Substitutions in a minibinder against a Vibrio diphosphokinase

Our target is 2-amino-4-hydroxy-6-hydroxymethyldihydropteridine diphosphokinase from Vibrio, an enzyme of folate synthesis. The site is an exposed strand with the helices and loops around it. Our 64-residue minibinder lays its first strand along that one and rests its first helix on the neighbouring surface. Every structure and binding effect here is inferred by computation, not observed in an experiment.

Target sequence: MITTYIGVGTNVEREQHVLAAYQELQRLGENLLVSPIYECEPIGFSSKNFYNFVVAMRTELSLEELSHQLREIEFKWGREENAQKYQDRTLDLDIVLFGERVSKKKPELPRSDIYKYPFVTKPLYDLEPQLVIPGDGRTVADIWHAMQPVDSLKPVSFHF

Starting binder: MKNDIVIFAHDMSDPDRIELAEQRFRVFDAEANGDSAEQLALEERKLAELLAKWEKQGKITIIR

Predicted structure:
Amino acid sequence: MITTYIGVGTNVEREQHVLAAYQELQRLGENLLVSPIYECEPIGFSSKNFYNFVVAMRTELSLEELSHQLREIEFKWGREENAQKYQDRTLDLDIVLFGERVSKKKPELPRSDIYKYPFVTKPLYDLEPQLVIPGDGRTVADIWHAMQPVDSLKPVSFHF
Amino acid sequence: MKNDIVIFAHDMSDPDRIELAEQRFRVFDAEANGDSAEQLALEERKLAELLAKWEKQGKITIIR
């Protein structure tokens, strides 16, 4: 089994899609550890604010199988709710890390968003502050502390 | 337990996050190395006790 970290984002019916993400990922892995949720403004376009978080899980799936399953989940939720609004981001699921895998081919691993976007870095830090990034040697804590100051994330309280 | 979903509260301290990560690593390492069933069960018990403590303190939420 491999430990993987999945970035989750949603800006439509956000609470419903958070629950959907938990349930869908639970079918693909085990030992699910879920970060706190952050609200943040969308990058590079005018749209509703996102909820973003990261899930750590153990999986028997290969990288290719996991990538395929995540795309199927994105289609299922996007297709079912917004057939006429394809520009909305109902549920985004991105592989952030997949074990020790380092790859420049799609999906790029480690995902470059770790270095760029607080809405990826902070949730990953919440789960694994001392995790060493494959192919880099820095910890998540090193990367997060170097990003400071950050004021783009608002904590979200969410209960089932 | 392995089918449970553990959700962190925003107010977990860095030492608490590190303690959980280290104990989770001990479980996963014991599995990967083919440690004895007794050693694996010990590490799993330690993890379960840590999760139960933190759920009681409101540091995590567990969906079963």
């Amino acid at each position: 089994m491999i430990t993987t970290y999945i970035g989750v984002g949603t800006n439509v019916e956000r609470e419903q899609h958070v629950l959907a993400a938990y349930q869908e990922l639970q079918r693909l892995g085990e030992n699910l550890l879920v970060s706190p949720i952050y609200e943040c403004e969308p990058i590079g376009f005018s749209s509703k604010n996102f909820y973003n978080f990261v899930v750590a899980m153990r999986t028997e799936l290969s990288l290719e199988e996991l990538s395929h399953q995540l795309r199927e989940i994105e289609f299922k939720w996007g297709r079912e709710e917004n057939a006429q609004k394809y520009q909305d981001r109902t549920l985004d699921l991105d592989i952030v890390l997949f074990g020790e895998r380092v790859s420049k081919k799609k999906p790029e691993l480690p995902r470059s968003d770790i270095y760029k976007y607080p809405f990826v870095t902070k949730p990953l830090y919440d789960l694994e502050p001392q995790l060493v990034i494959p192919g880099d040697g820095r910890t998540v804590a090193d990367i997060w502390h170097a990003m400071q100051p950050v004021d783009s994330l608002k904590p979200v309280s969410f209960h089932f | 337990m392995k089918n449970d979903i553990v959700i962190f509260a925003h107010d977990m301290s860095d030492p608490d996050r590190i303690e959980l990560a280290e104990q989770r690593f001990r479980v996963f390492d014991a599995e990967a190395n083919g440690d004895s069933a007794e050693q694996l069960a010990l590490e799993e018990r330690k993890l379960a006790e840590l999760l139960a403590k933190w759920e009681k303190q409101g540091k995590i939420t567990i969906i079963r």

Each design is made from the best one so far, which we call the parent, and is compared with it. Substitutions are always in the binder.

Does F28Y make the binder stick better to the target? No, predicted binding stays roughly where it was. F28, in the first helix, lies against the target's N31 and R58, and tyrosine keeps only R58. The binder's R24 loses a hydrogen bond to the target's N31 backbone, while salt bridges form from binder R24 to target E128 and from binder E31 to target R58. These changes may offset one another. We keep the parent.

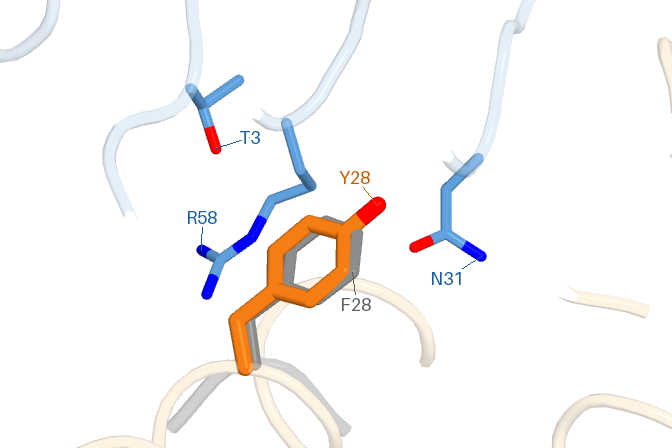
F28Y is shown with the old side chain gray, the new one orange, and target residues T3, N31 and R58 blue. Only one of the repeated predictions is pictured each time, with dashes for its possible hydrogen bonds; some don't hold up in repeat predictions, and the text doesn't count them.

Is I7E together with E22S a gain or a loss for binding? A large loss, by prediction. I7, on the first strand, nestles against the target's Y22, V34 and F160. Glutamate still touches V34 and hydrogen bonds to Y22, but gives up F160. In the helix, E22 only grazes target Q130, and serine makes no lasting contact. A charge in a hydrophobic patch is the likelier cause, although the two substitutions are not tested apart. Neither is kept.

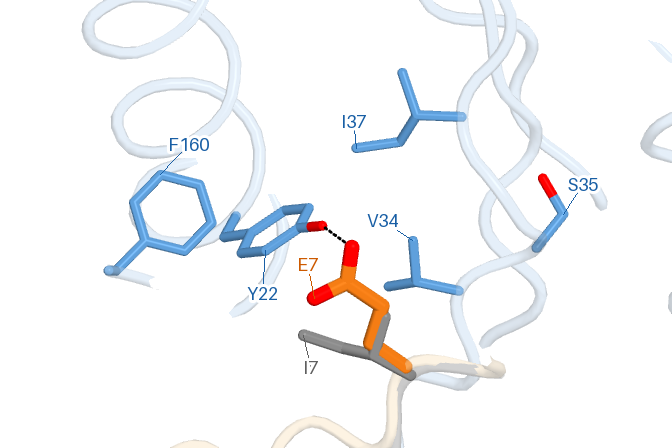
I7E is shown with target residues Y22, V34, S35, I37 and F160.

Consider F8Y with W54F. Does the pair raise, lower or preserve binding? It raises predicted binding. On the first strand, tyrosine does what phenylalanine did, touching the target's L33, P36, D126 and L127 and pairing its backbone with V34. Position 54, in the second helix, has no stable contact before or after, and the binder's H10 actually loses some of its contacts. The interface does not explain the gain, and neither substitution can take sole credit. Both go into the new parent.

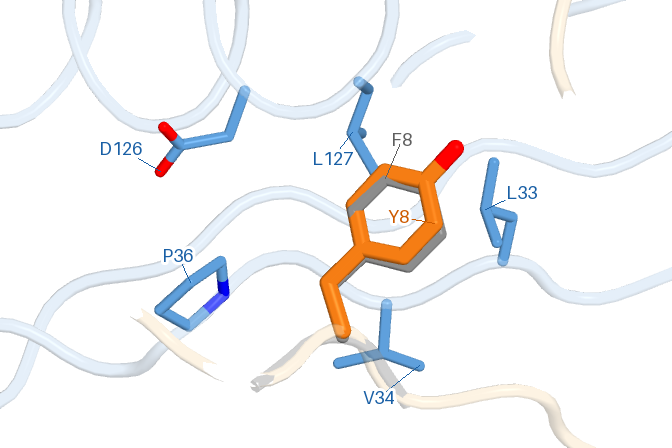
F8Y is shown with target residues L33, V34, P36, D126 and L127.

Does D4Y improve binding, or is it a liability? It is predicted to be a liability. Aspartate and tyrosine alike only brush the target's L32 from this loop position, so the contacts offer no explanation. Perhaps a small polar residue better suits the loop leading into the strand. D4 stays.

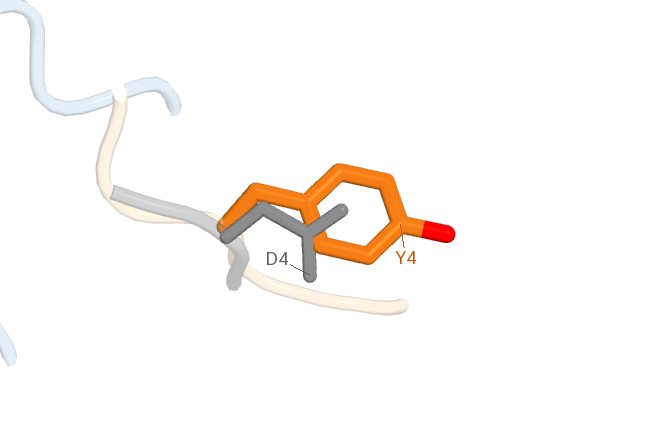
D4Y is shown with no target residue near enough to be drawn.

Would Y8R help the binder hold on? No, it makes predicted binding far worse. Y8 sits against the target's L33, P36, D126 and L127, but with arginine the binder cannot be placed reliably, so we have no new contacts to read. A bulky charged group may fit poorly on that largely nonpolar patch, though this is only an inference. The parent stands.

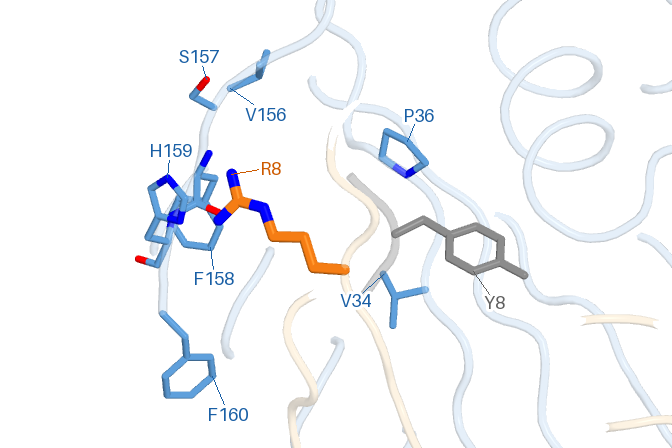
Y8R is laid onto the parent's pose, with target residues including V34, P36, F158 and F160.

Would you call A32D a gain or a loss? A gain, the prediction says. A32, in the first helix, has no lasting contact with the target, whereas aspartate forms a salt bridge with the target's R58. Giving that positive side chain a negative partner plausibly accounts for the improvement, and it costs no existing contact. A32D is carried forward.

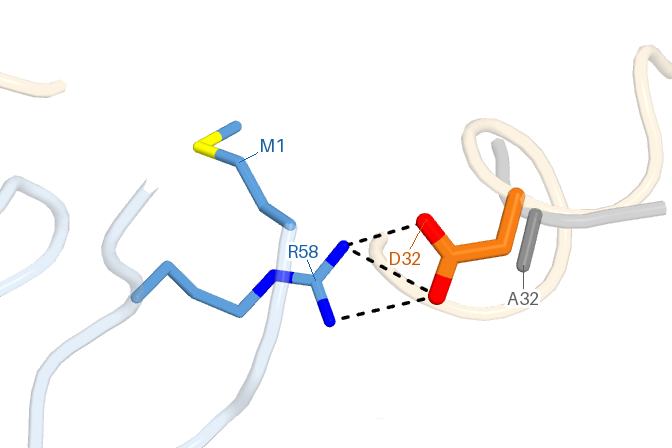
A32D is shown with target residues M1 and R58.

Take F28P. Does it raise, lower or preserve binding? It lowers predicted binding. Proline keeps phenylalanine's contact with target R58 but not with N31, and the binder shifts. Its K2 and N3 let go of the target's E30, N31 and Q26, while its V6 moves against the target's Y22, Q26 and L32. Proline lacks the backbone hydrogen bond donor that a helix relies on, so a disturbed first helix is a reasonable suspect. We keep F28.

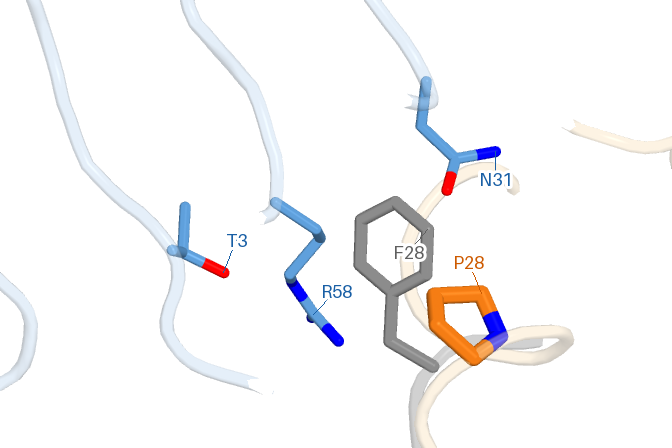
F28P is shown with target residues T3, N31 and R58.

Is Y8K an improvement or a liability? Neither; it is predicted to be neutral. Lysine leaves tyrosine's patch around target L33 and L127 and lies against the target's V34, I37 and F160. The binder's V6 picks up target Y22, Q26 and L32, its I5 loses Y22, and its K2 and N3 lose backbone hydrogen bonds. The strand seems to find another arrangement that accommodates lysine, so charge alone cannot explain the arginine result. The parent is unchanged.

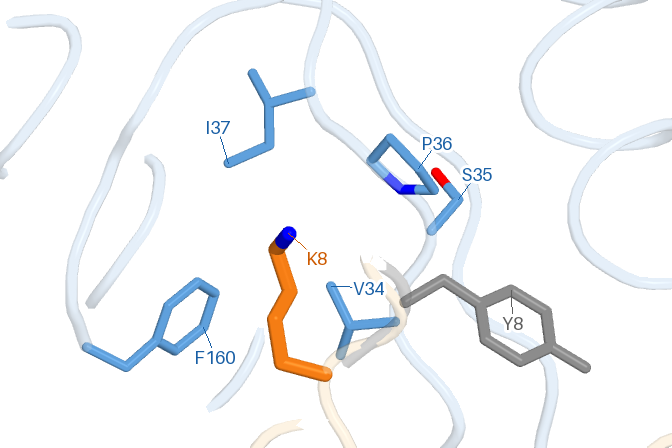
Y8K is shown with the parent laid onto the new pose, beside target residues V34, S35, P36, I37 and F160.

Do K2S and N3V together make the binder stick better? No, predicted binding is much worse. In the opening loop, K2 touches target E30 and shares a backbone hydrogen bond with target N31; serine loses both and merely skims target Q26. Valine keeps N3's backbone hydrogen bond to Q26 and takes up contact with E30. The Y8K design loses the N31 bond without penalty, so these contacts do not fully explain so large a drop, and we cannot assign it to either substitution. Both are dropped.

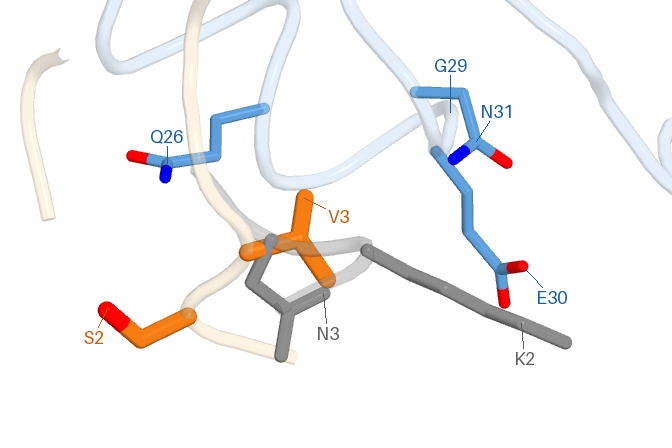
N3V and K2S are shown with target residues Q26, G29, E30 and N31.

What about K2N with I5M, a gain or a loss? Seemingly a wash for predicted binding. Asparagine loses K2's hold on target E30 and N31. On the strand, I5 rests against the target's Y22, Q26 and L32, while methionine only grazes N31 and L32. The binder moves, however, bringing its V6 against Y22 and Q26 and giving its D4 a backbone hydrogen bond to Q26. Neighbours appear to cover for what is lost. We stay with the parent.

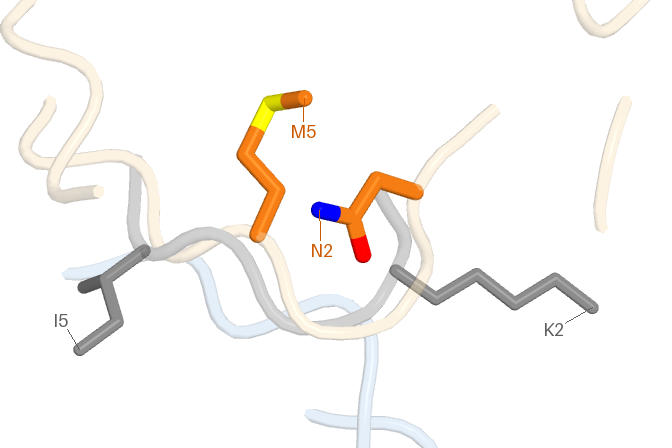
I5M and K2N are shown with the parent laid onto the new pose and no target residue close enough to draw.

Consider V6S. Does it raise, lower or preserve binding? It preserves predicted binding. V6 pairs its backbone with the target's L32 and V34 and leans on L33. Serine instead touches and hydrogen bonds to target Y22 in a shifted pose, and the binder's D4 and I5 take over from K2 at target E30 and N31. Again the strand seems able to trade one set of contacts for another. V6 remains.

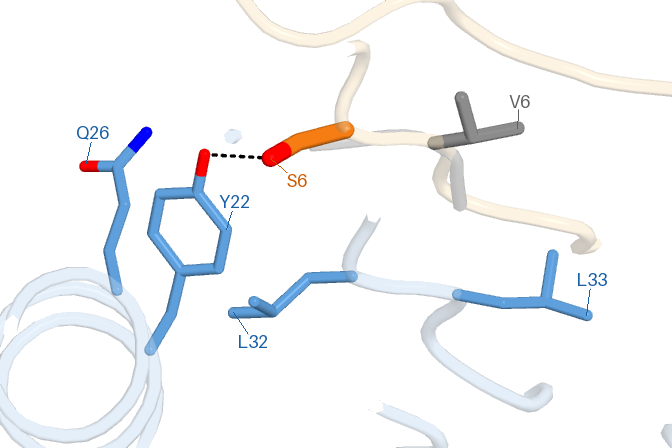
V6S is shown with target residues Y22, Q26, L32 and L33.

Does Y8L improve binding, or is it a liability? It improves predicted binding. Leucine keeps tyrosine's contacts with the target's L33, P36, D126 and L127, along with the backbone bond to V34. Since the partners are the same, the reason may be fit: a compact nonpolar side chain could settle among the leucines and proline more comfortably than a ring bearing a hydroxyl. This design becomes the parent.

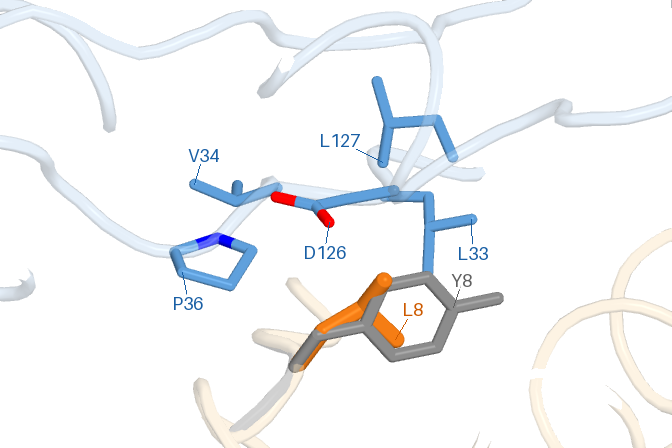
Y8L is shown with target residues L33, V34, P36, D126 and L127.

Does N3Y give a firmer grip? No, computed binding stays about the same. Asparagine and tyrosine both hydrogen bond to target Q26 through the loop's backbone, which probably explains why the larger side chain makes little difference. It is not carried forward.

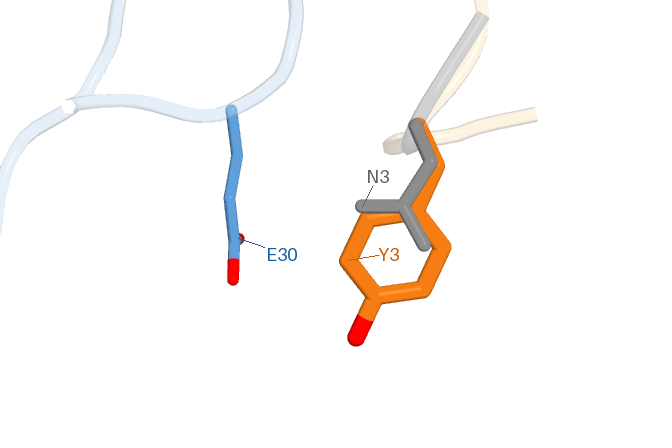
N3Y is shown with target residue E30.

Is F28L with I63A a gain or a loss, in your view? A large predicted loss. In the helix, leucine holds on to target R58 but loses N31. On the second strand, I63 touches the target's Y22 and F160, and alanine reaches only F160. The binder's I18 also parts from target P129. Shrinking two hydrophobic side chains probably thins the packing, although we cannot apportion the damage. Neither substitution is kept.

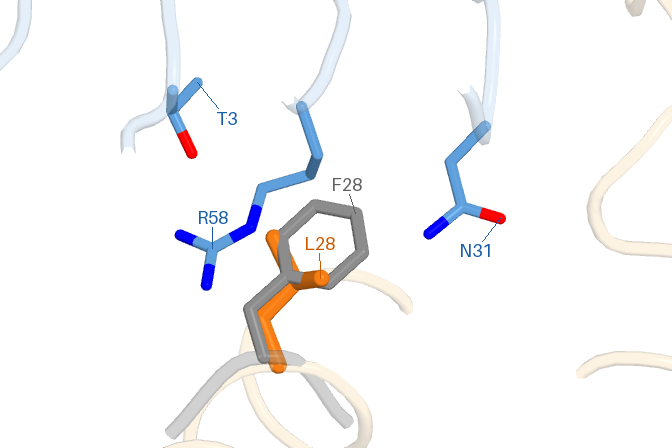
F28L is shown with target residues T3, N31 and R58.

Take K56R. Does binding rise, fall or hold? It is predicted to hold. Neither lysine nor arginine makes a lasting contact with the target from this spot in the second helix, and the positive charge is conserved. The parent stands.

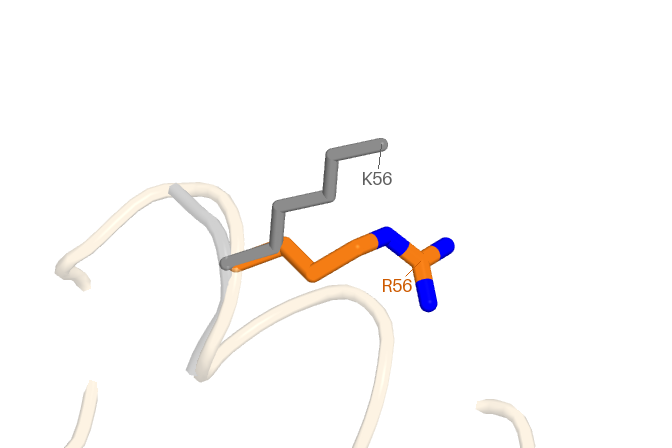
K56R is shown with no target residue near enough to be drawn.

Is N3T an improvement or a liability? Neither; the prediction is neutral. Threonine keeps the loop's backbone hydrogen bond to target Q26, as asparagine and tyrosine do, which again suggests that this contact asks little of the side chain. N3 stays.

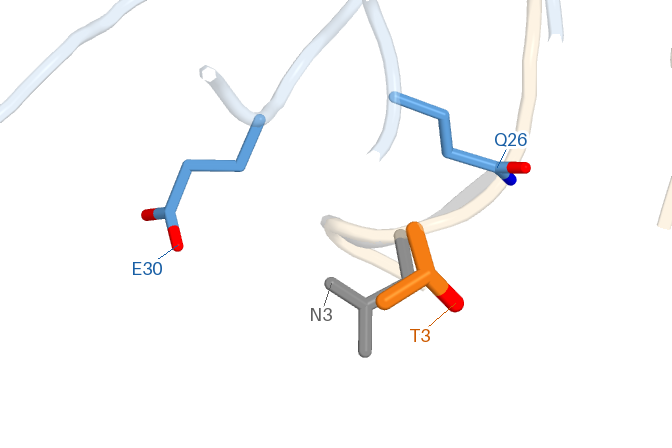
N3T is shown with target residues Q26 and E30.

Does I63Y make the binder stick better? No, modelled binding stays roughly level. Tyrosine on the second strand keeps isoleucine's contact with target F160 and loses the one with target Y22. Alanine loses that same contact in the F28L and I63A design, so the loss alone is unlikely to explain that result; tyrosine's bulk may compensate here. We keep I63.

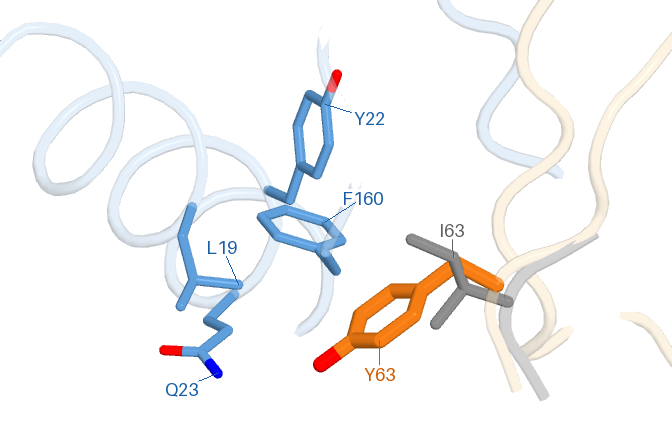
I63Y is shown with target residues L19, Y22, Q23 and F160.

The best design overall is therefore the one made by Y8L, which differs from the start by F8L, A32D and W54F. It is predicted to bind far better than the starting binder, and its interface is modelled with confidence.

Final binder: MKNDIVILAHDMSDPDRIELAEQRFRVFDAEDNGDSAEQLALEERKLAELLAKFEKQGKITIIR

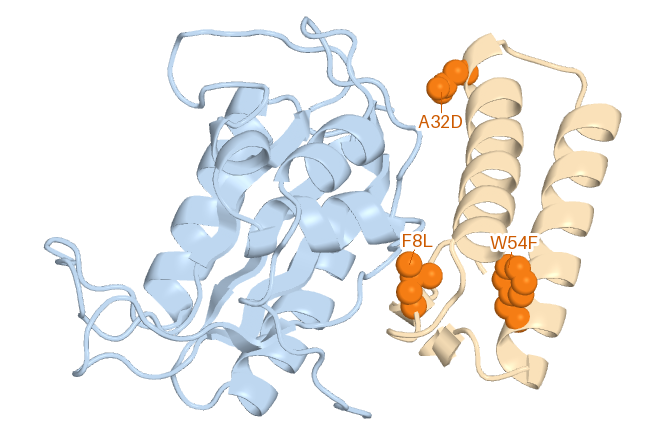
The whole final complex is shown with the target pale blue, the binder pale orange, and the side chains that differ from the start as orange spheres.

So what does this target want from a binder? The predictions favor a strand whose backbone, at positions 6 and 8, pairs with the target's L32 and V34, with hydrophobic side chains on both faces. On one face the binder's I5 and I7, joined by a bulky residue at 63, cover the patch around target Y22 and F160. On the other, leucine is the favored choice at 8, against target L33, P36 and L127. From the helix, they favor an aromatic residue at 28 and an acidic one at 32, both meeting target R58, alongside salt bridges from binder E31 to that arginine and from binder R17 to target D126.

They argue against arginine at binder position 8, proline at 28 and tyrosine at 4. With less certainty about the individual cause, they also argue against a charge at 7, shrinking 28 and 63 together, and combining K2S with N3V. The strand tolerates some substitutions by rearranging, but none of those rearrangements improves predicted binding.